Q: What is the starting design, and how does it sit on its target?

A: It is a nanobody against a putative aldolase from Pseudomonadota. The structures and binding outcomes discussed here are all computed, not measured.

Target: MDDAGAELLPAATPCFVMKVGHVPLVPYHRPGDPLAADLVAQTITRYGQQGTPIRAVMLSRLGPNVWHDSPAAAMATLEELEETAKLVHLSPTPPEPLTESQINDLRQTFGARW

Starting nanobody: QVQLQESGGGLVQPGGSLRLSCAASGSVDNIIGMGWYRQTPGNQRELVATIFFTGNLLYADSLKGRFTISRENAENTVYLQMNSLKPEDTAIYYCKYVSSIGLGELEYYWGQGTQVTVSS

A model of the two together, with the target as the first chain:
Amino acid sequence: MDDAGAELLPAATPCFVMKVGHVPLVPYHRPGDPLAADLVAQTITRYGQQGTPIRAVMLSRLGPNVWHDSPAAAMATLEELEETAKLVHLSPTPPEPLTESQINDLRQTFGARW
Amino acid sequence: QVQLQESGGGLVQPGGSLRLSCAASGSVDNIIGMGWYRQTPGNQRELVATIFFTGNLLYADSLKGRFTISRENAENTVYLQMNSLKPEDTAIYYCKYVSSIGLGELEYYWGQGTQVTVSS
Repeated sequence: MDDAGAELLPAATPCFVMKVGHVPLVPYHRPGDPLAADLVAQTITRYGQQGTPIRAVMLSRLGPNVWHDSPAAAMATLEELEETAKLVHLSPTPPEPLTESQINDLRQTFGARW
Repeated sequence: QVQLQESGGGLVQPGGSLRLSCAASGSVDNIIGMGWYRQTPGNQRELVATIFFTGNLLYADSLKGRFTISRENAENTVYLQMNSLKPEDTAIYYCKYVSSIGLGELEYYWGQGTQVTVSS
């Protein structure tokens, strides 16, 4: 069952698309709830099967959970996520997301996984 | 529908302090950021301070050290502590928050504003 589209941020910039990728929203669960761990694992699998593997989820009310091949790379991913949030909040209106054509160009030119 | 309500504004003498509050209605799960802006007649709204979902803070450079943003543990209320107030701080102060409503869609909310007047 495709769980459509509950994601934290739009494709706001090329850097966000390339460095972070999709950030699914995970509904609130108490800290340590095994249902949250199961849902995160299912979400990672689903996005991987779609060819758009993720490096972060947003755990509602708890915060982002970010991973990468190393702690330094995970930190860089989190920093780009934070910069995207800053851009979005400081904009006077919601930024227009990249179009599908623009995202496809990033896929073909840089291997973006979106 | 989420609604924002500011409170705590008013008339104060120079050097005084005020604490502004901004409460969001209902349960709000996916806040990207919540902050304060201010506006004087004839000018655009300018940033005062913001707190992001990561816990990071941002202040306008000119206001750093006099104003402090904070929030309640329940995450529905954000405060602005304003100290050492000056006549040039006179403005309407607005609360703004940005939330994610799913599908990558963002919702921008503004409060109605609260007047802060600093007069000698």

Numbering runs sequentially along each chain. The binder's CDR1 loop reaches target Leu25, Ser60 and Arg61. CDR2 lies against the helix bearing target Glu82, Ala85 and His89. CDR3 touches both the target's N-terminal loop, around Leu8, and the stretch from Val88 to Pro94. Each step tries swaps on the working design, the best one so far.

Q: Which way does predicted affinity move with Gly104Pro + Tyr108His?

A: Sharply downward, so the starting design stays. Both positions are in CDR3. Histidine keeps the tyrosine's hydrogen bond to the backbone of target Val88, but the smaller ring stops packing against Val88 and Pro92. Binder residue 104 only grazes the target either way, though proline may restrict a bend that glycine allows.

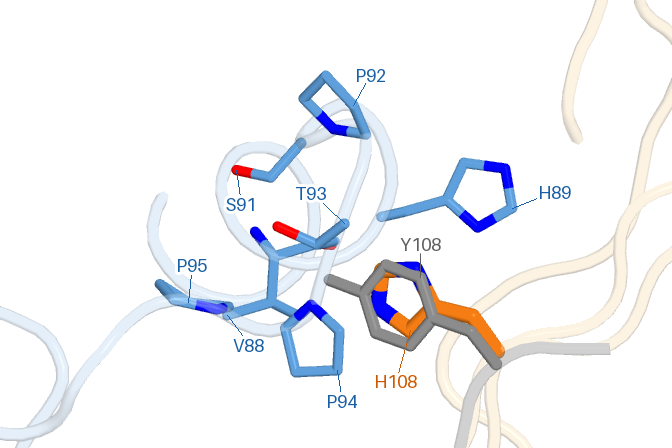
Tyr108His near target Val88 and Pro92 to Pro94, with the old side chain gray, the new one orange and target residues blue. In every panel, a dashed line is a polar contact in that particular model; some don't hold up in repeat predictions, and the text doesn't count them.

Q: By your best estimate, does Gly33Arg + Ser100Ala strengthen, weaken or preserve binding?

A: Weakens it greatly, by this estimate, and the pair is dropped. No reliable pose emerges, so explanations are inferences. In CDR3, alanine lacks the hydroxyl that Ser100 offers to the backbone of target Glu7 and Leu8. In CDR1, arginine may crowd target His89, which Gly33 just brushes.

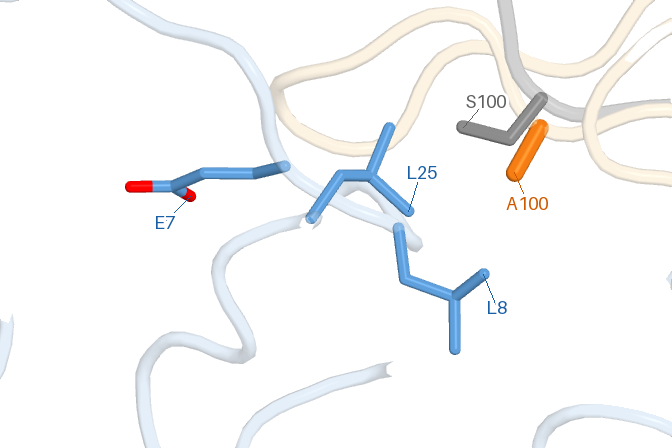
Ser100Ala laid onto the earlier pose, beside target Glu7, Leu8 and Leu25.

Q: Verdict on Gly33Thr + Thr50Lys?

A: Predicted to be highly detrimental, and not kept. In the working design, Thr50 of CDR2 hydrogen-bonds to target His89 and rests against it. The variant's placement is uncertain, but a long, charged lysine and a branched threonine may be too much around one histidine.

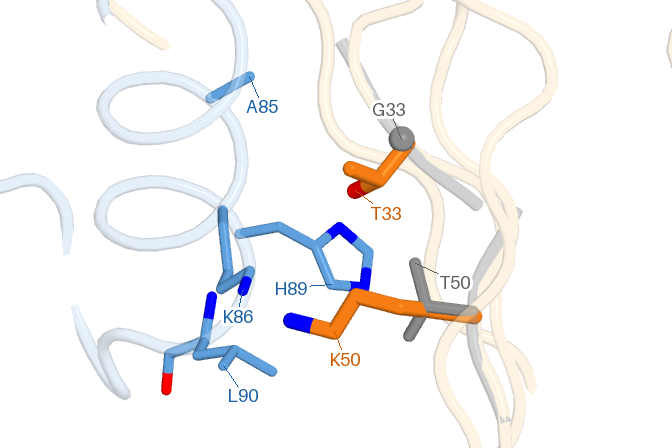
Thr50Lys + Gly33Thr laid onto the earlier pose, near target His89 and Leu90.

Q: True or false: with Gly104Asp + Tyr108Asp, the binder no longer binds as well as the working design.

A: True, it is predicted to bind far less well and is set aside. The complex cannot be modelled with confidence. Aspartate seems a poor substitute for the binder's tyrosine ring against target Val88, Pro92 and Pro94, and the other new charge would sit near target Glu7, which could repel it.

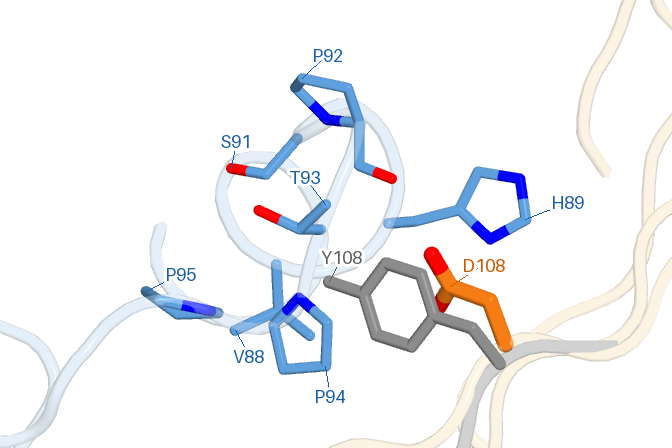
Tyr108Asp laid onto the earlier pose, by target Val88, Pro92 and Pro94.

Q: Where does affinity go with Gly33Ser + Phe52Leu?

A: Upward, in the prediction, and this becomes the working design. Where glycine hardly reached target His89, serine packs against it and makes a hydrogen bond. In CDR2, leucine keeps the phenylalanine's contacts with target Ala85 and Lys86 but leaves His89. Binder Tyr37 now meets that histidine, while Val98 withdraws. A small polar partner plausibly suits His89, though the credit cannot be split between the swaps.

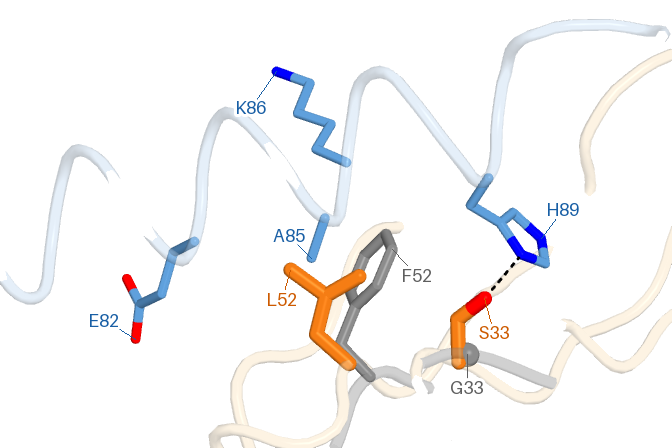
Phe52Leu + Gly33Ser beside target Ala85, Lys86 and His89.

Q: What is your estimate for Asn30Phe + Thr54Leu: stronger, weaker or preserved binding?

A: Roughly preserved, by this estimate, so the working design stands. In CDR1, phenylalanine gives up the asparagine's hydrogen bond to target Ser60 but spreads over Leu25, Val26 and Met58. In CDR2, leucine adds packing against target Pro64 and Leu78, and a backbone hydrogen bond to Glu82 replaces the threonine's. Nonpolar gains may offset polar losses.

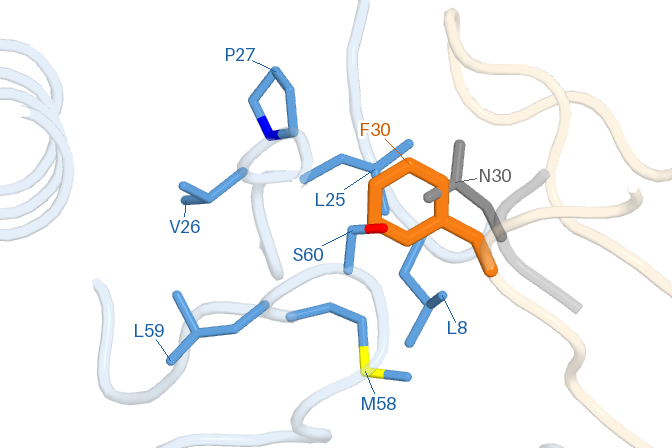
Asn30Phe among target Leu25, Val26, Met58 and Ser60.

Q: And the verdict on Ile32Met + Gly104Tyr?

A: Strongly detrimental, as computed, and discarded. In CDR1, methionine touches target Leu8, Leu9 and Ala85 just as isoleucine did, while the new tyrosine reaches target Pro10 and Trp114. These contacts do not explain the drop; CDR3 may need glycine's flexibility.

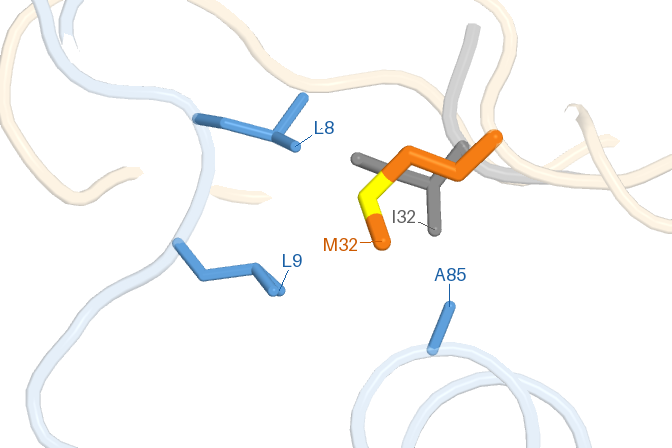
Ile32Met against target Leu8, Leu9 and Ala85.

Q: True or false: Thr54Ile + Tyr108Leu leaves binding below that of the working design.

A: True, far below in the prediction, so neither is kept. Isoleucine reaches target Pro64 and Leu78 but loses the hydrogen bond to Glu82. Leucine still touches target Thr93 and Pro94, yet gives up Pro92 and both the packing and the hydrogen bond at Val88. Nonpolar bulk alone seems unable to replace the tyrosine.

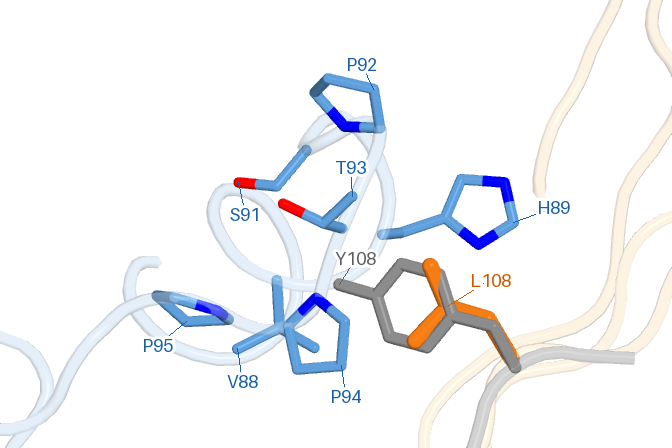
Tyr108Leu beside target Val88 and Pro92 to Pro94.

Q: In which direction does Gly35Met + Tyr108Thr take affinity?

A: Steeply downward, as modelled, and the pair is rejected. With no dependable pose, the reasons are tentative. Gly35 of CDR1 lies just by target His89, where methionine may not fit, and threonine is probably too short to span target Val88 to Pro94 as tyrosine does.

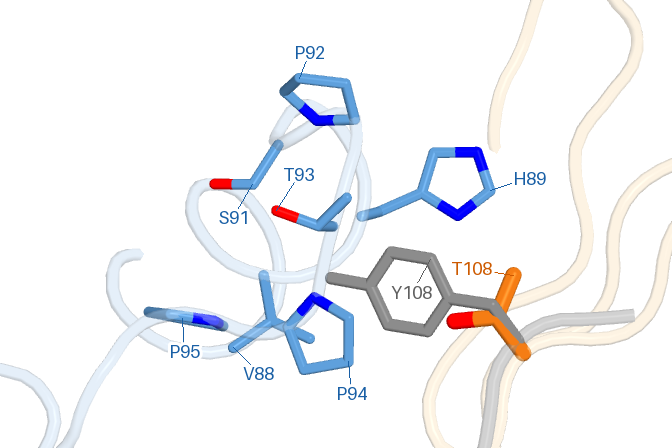
Tyr108Thr laid onto the earlier pose, near target Val88 and Pro94.

Q: Would you estimate that Ser33Gln + Leu106Asn strengthens, weakens or preserves binding?

A: Weakens it severely, by this estimate, so the working design is unchanged. The variant finds no convincing position. Glutamine may be too long for serine's place against target His89, and asparagine puts a polar amide where Leu106 of CDR3 covered the nonpolar target Pro10 and Val88.

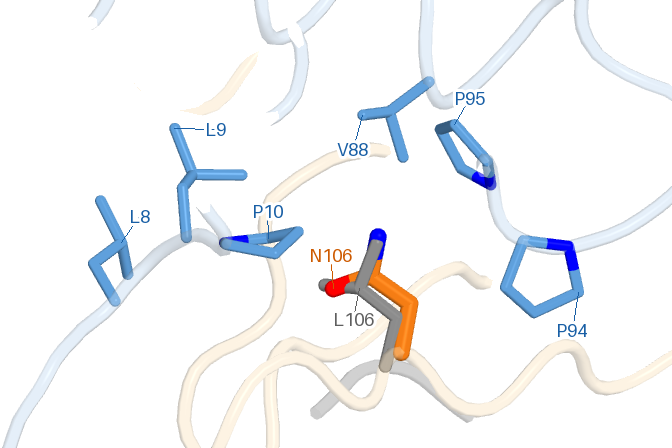
Leu106Asn laid onto the earlier pose, near target Pro10 and Val88.

Q: What is the verdict on Val28Thr + Ile101Pro?

A: Predicted to be beneficial, and both are carried forward. Neither position, in CDR1 and CDR3 respectively, touches the target consistently before or after. Nearby, binder Gly102 gains a backbone-to-backbone hydrogen bond with target Glu7 and binder Leu106 meets target Leu9, while binder Leu103 releases target Gly5. Proline may favor a useful loop shape, though the threonine could also contribute.

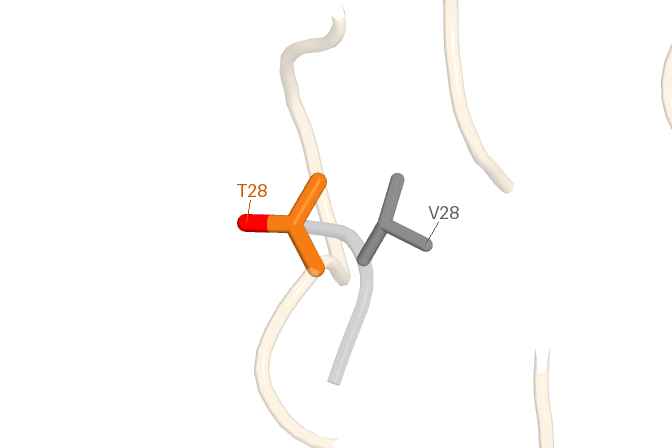
Val28Thr, with no target residue close enough to be drawn.

Q: True or false: with Asn30Ser + Phe53Ile, the binder falls short of the working design.

A: True, it is expected to bind less well and is not adopted. Phe53 of CDR2 fills a hydrophobic patch made of target Leu8, Met58, Pro64, Leu81 and Ala85, whereas isoleucine reaches only Met58. Serine loses the hydrogen bond to target Ser60 and scarcely meets Leu25. Both replacements look too small.

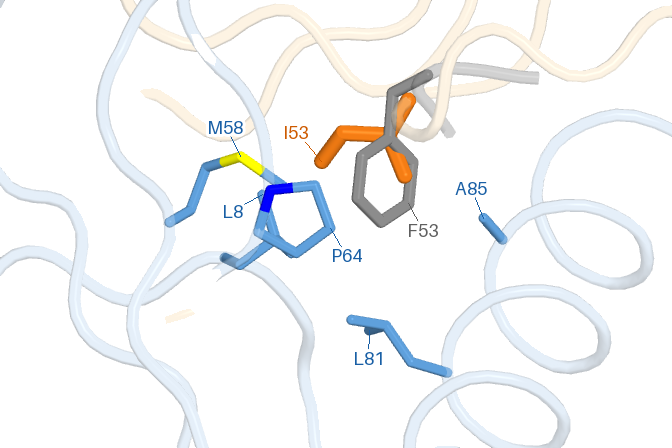
Phe53Ile amid target Leu8, Met58, Pro64, Leu81 and Ala85.

Q: Which way does affinity shift with Thr50Gln + Gly102His?

A: Far downward, by prediction, and the swaps are dropped. Glutamine keeps threonine's hydrogen bond and packing with target His89. Histidine, however, loses the glycine's backbone bond to target Glu7, and contacts with target Leu8 and Leu9 fall away elsewhere. That suggests a disturbed CDR3, without clearing the glutamine.

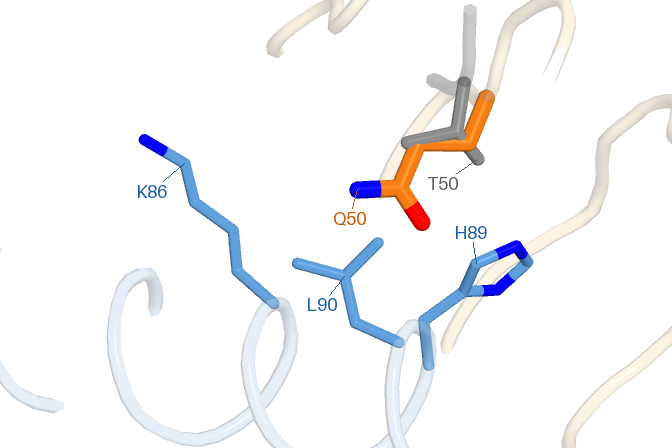
Thr50Gln near target Lys86, His89 and Leu90.

Q: Your best estimate for Phe53Asn + Lys96Tyr: does it strengthen, weaken or preserve binding?

A: Weakens it greatly, by this estimate, with no trustworthy pose, and it goes no further. Asparagine is ill suited to the hydrophobic patch around target Met58 and Leu81. Lys96 of CDR3 hydrogen-bonds to the backbone of target His89 and Ser91 at the helix end, where a positive charge is typically welcome, and tyrosine probably cannot copy that.

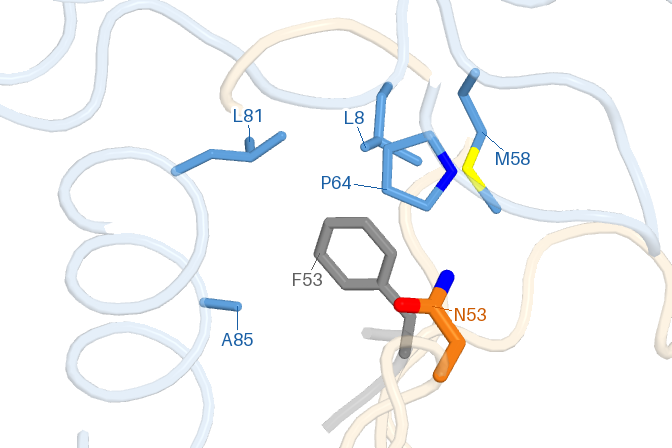
Phe53Asn laid onto the earlier pose, among target Leu8, Met58, Pro64 and Leu81.

Q: Verdict on Asn56Thr + Ser99Pro?

A: Beneficial, as computed, and this is the new working design. In CDR2, threonine keeps asparagine's hydrogen bond to target Glu82. Position 99 in CDR3 has no lasting contact either way, but binder Pro101 now meets target Leu9 and binder Leu103 regains target Gly5, while some packing elsewhere is lost. Proline may steady the loop, although its share is not isolated.

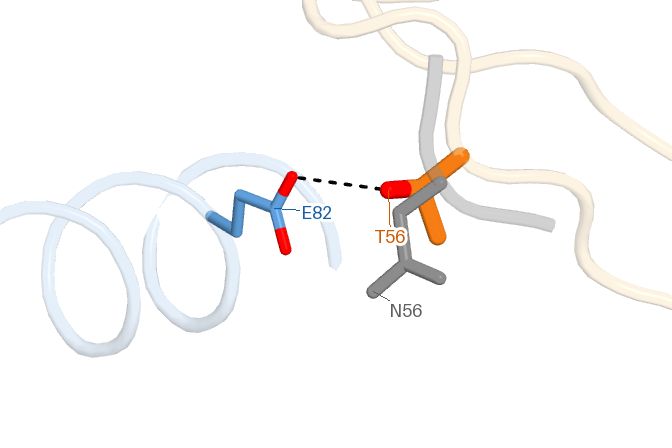
Asn56Thr beside target Glu82.

Q: True or false: after Ser100Asn + Leu103Met, binding no longer matches the working design's.

A: True, predicted binding is weaker, so neither stays. Asparagine retains the hydrogen bonds to the backbone of target Glu7 and Leu8 and adds contact with Leu25. Methionine, like leucine, lies against target Gly5 and Ala6. But binder Asn30, Ile32 and Pro101 lose hold of target Leu25, Leu8 and Leu9 respectively, perhaps because the larger asparagine displaces its neighbors.

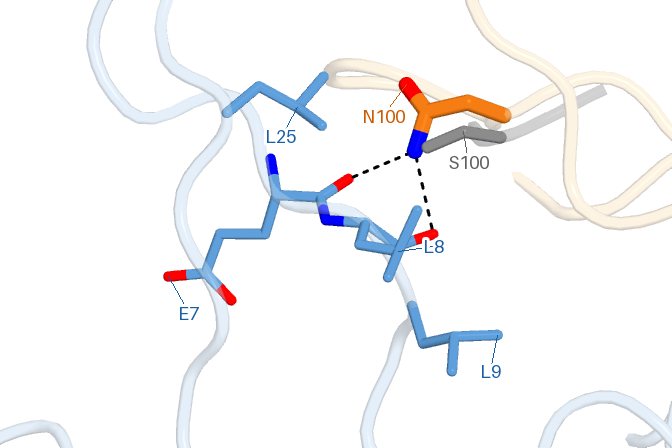
Ser100Asn next to target Glu7, Leu8, Leu9 and Leu25.

Q: How does affinity move with Ile32Val + Lys96Met?

A: Sharply downward, in the model, and the pair is discarded. The shorter valine no longer reaches target Leu8. Methionine resembles lysine in length but lacks its charged amino group, losing the hydrogen bonds to the backbone of target His89 and Ser91. That may well be the greater cost.

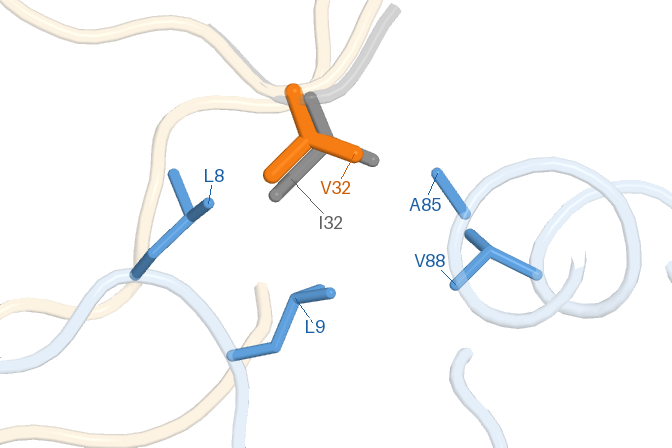
Ile32Val near target Leu8, Leu9 and Ala85.

Q: Does Ile32Met + Leu106Ile strengthen, weaken or preserve binding, as best you can estimate?

A: Weakens it, by this estimate, so the working design holds. This time methionine leaves target Leu8 and extends toward Val88 and His89, while binder Tyr37 loses its packing on that histidine. Isoleucine keeps leucine's contacts with target Pro10, Val88 and Pro95 and adds Pro94. Shape may matter more here than the amount of contact.

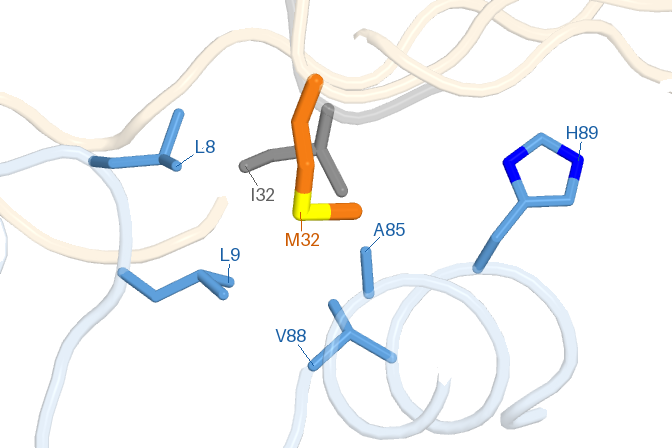
Ile32Met among target Leu8, Leu9, Ala85, Val88 and His89.

Q: Your verdict on Gly35Ile + Thr54Ile?

A: Predicted to be very detrimental, and not retained. Ile35 reaches target Leu90, and Ile54 gains target Pro64 at the cost of the hydrogen bond to Glu82. Binder Asn30 also loses target Ser60, and binder Ile32 loses target Leu9, which suggests that bulk at position 35 shifts CDR1.

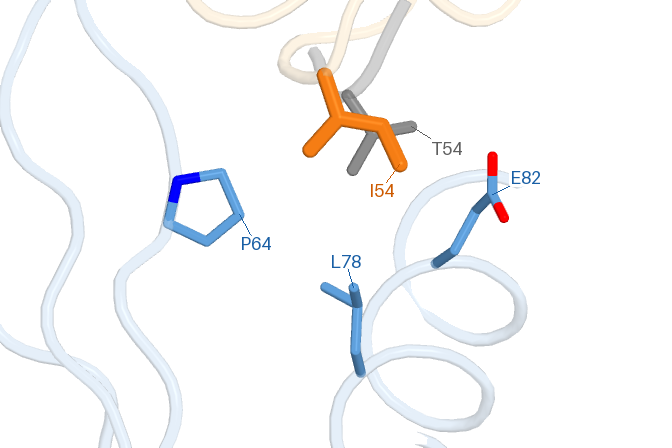
Thr54Ile near target Pro64, Leu78 and Glu82.

Q: Which design comes out best overall?

A: The one carrying Val28Thr + Gly33Ser + Phe52Leu + Asn56Thr + Ser99Pro + Ile101Pro. It is predicted to bind far better than the start, with a confidently modelled interface.

Final nanobody: QVQLQESGGGLVQPGGSLRLSCAASGSTDNIISMGWYRQTPGNQRELVATILFTGTLLYADSLKGRFTISRENAENTVYLQMNSLKPEDTAIYYCKYVPSPGLGELEYYWGQGTQVTVSS

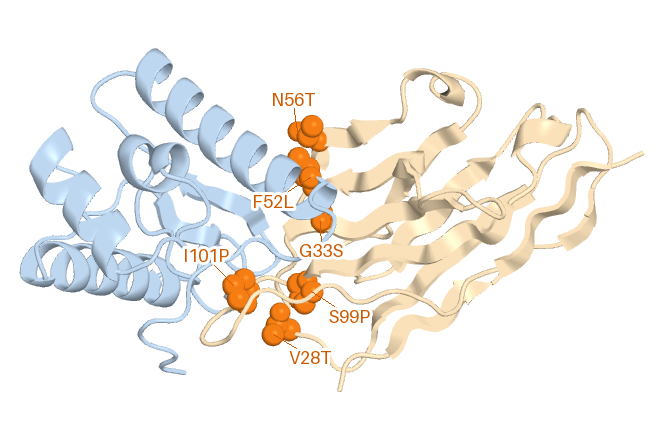
The whole final complex, with the target pale blue, the binder pale orange and side chains that differ from the start as orange spheres.

Q: What does this target want from a binder?

A: The predictions favor close-fitting polar partners around target His89: binder Ser33, Thr50 and Tyr37, with Lys96 bonding to the backbone at the helix end. They favor an aromatic binder Phe53 in the patch around target Met58 and Leu81, and binder Tyr108 to combine packing with backbone hydrogen bonds from target Val88 to Pro94.

Toward the target's N-terminal loop, they favor nonpolar Ile32 and Leu106, a small Ser100, and prolines at binder positions 99 and 101. Binder Thr54 and Thr56 supply hydroxyls to target Glu82, although leucine at 54 is tolerated alongside Phe30.

The predictions disfavor shrinking Phe53 or Tyr108, removing Lys96's charge, going larger than serine at binder position 33, and replacing the binder's glycines at 35, 102 or 104. Because every swap comes paired with another, each single-position preference remains an inference.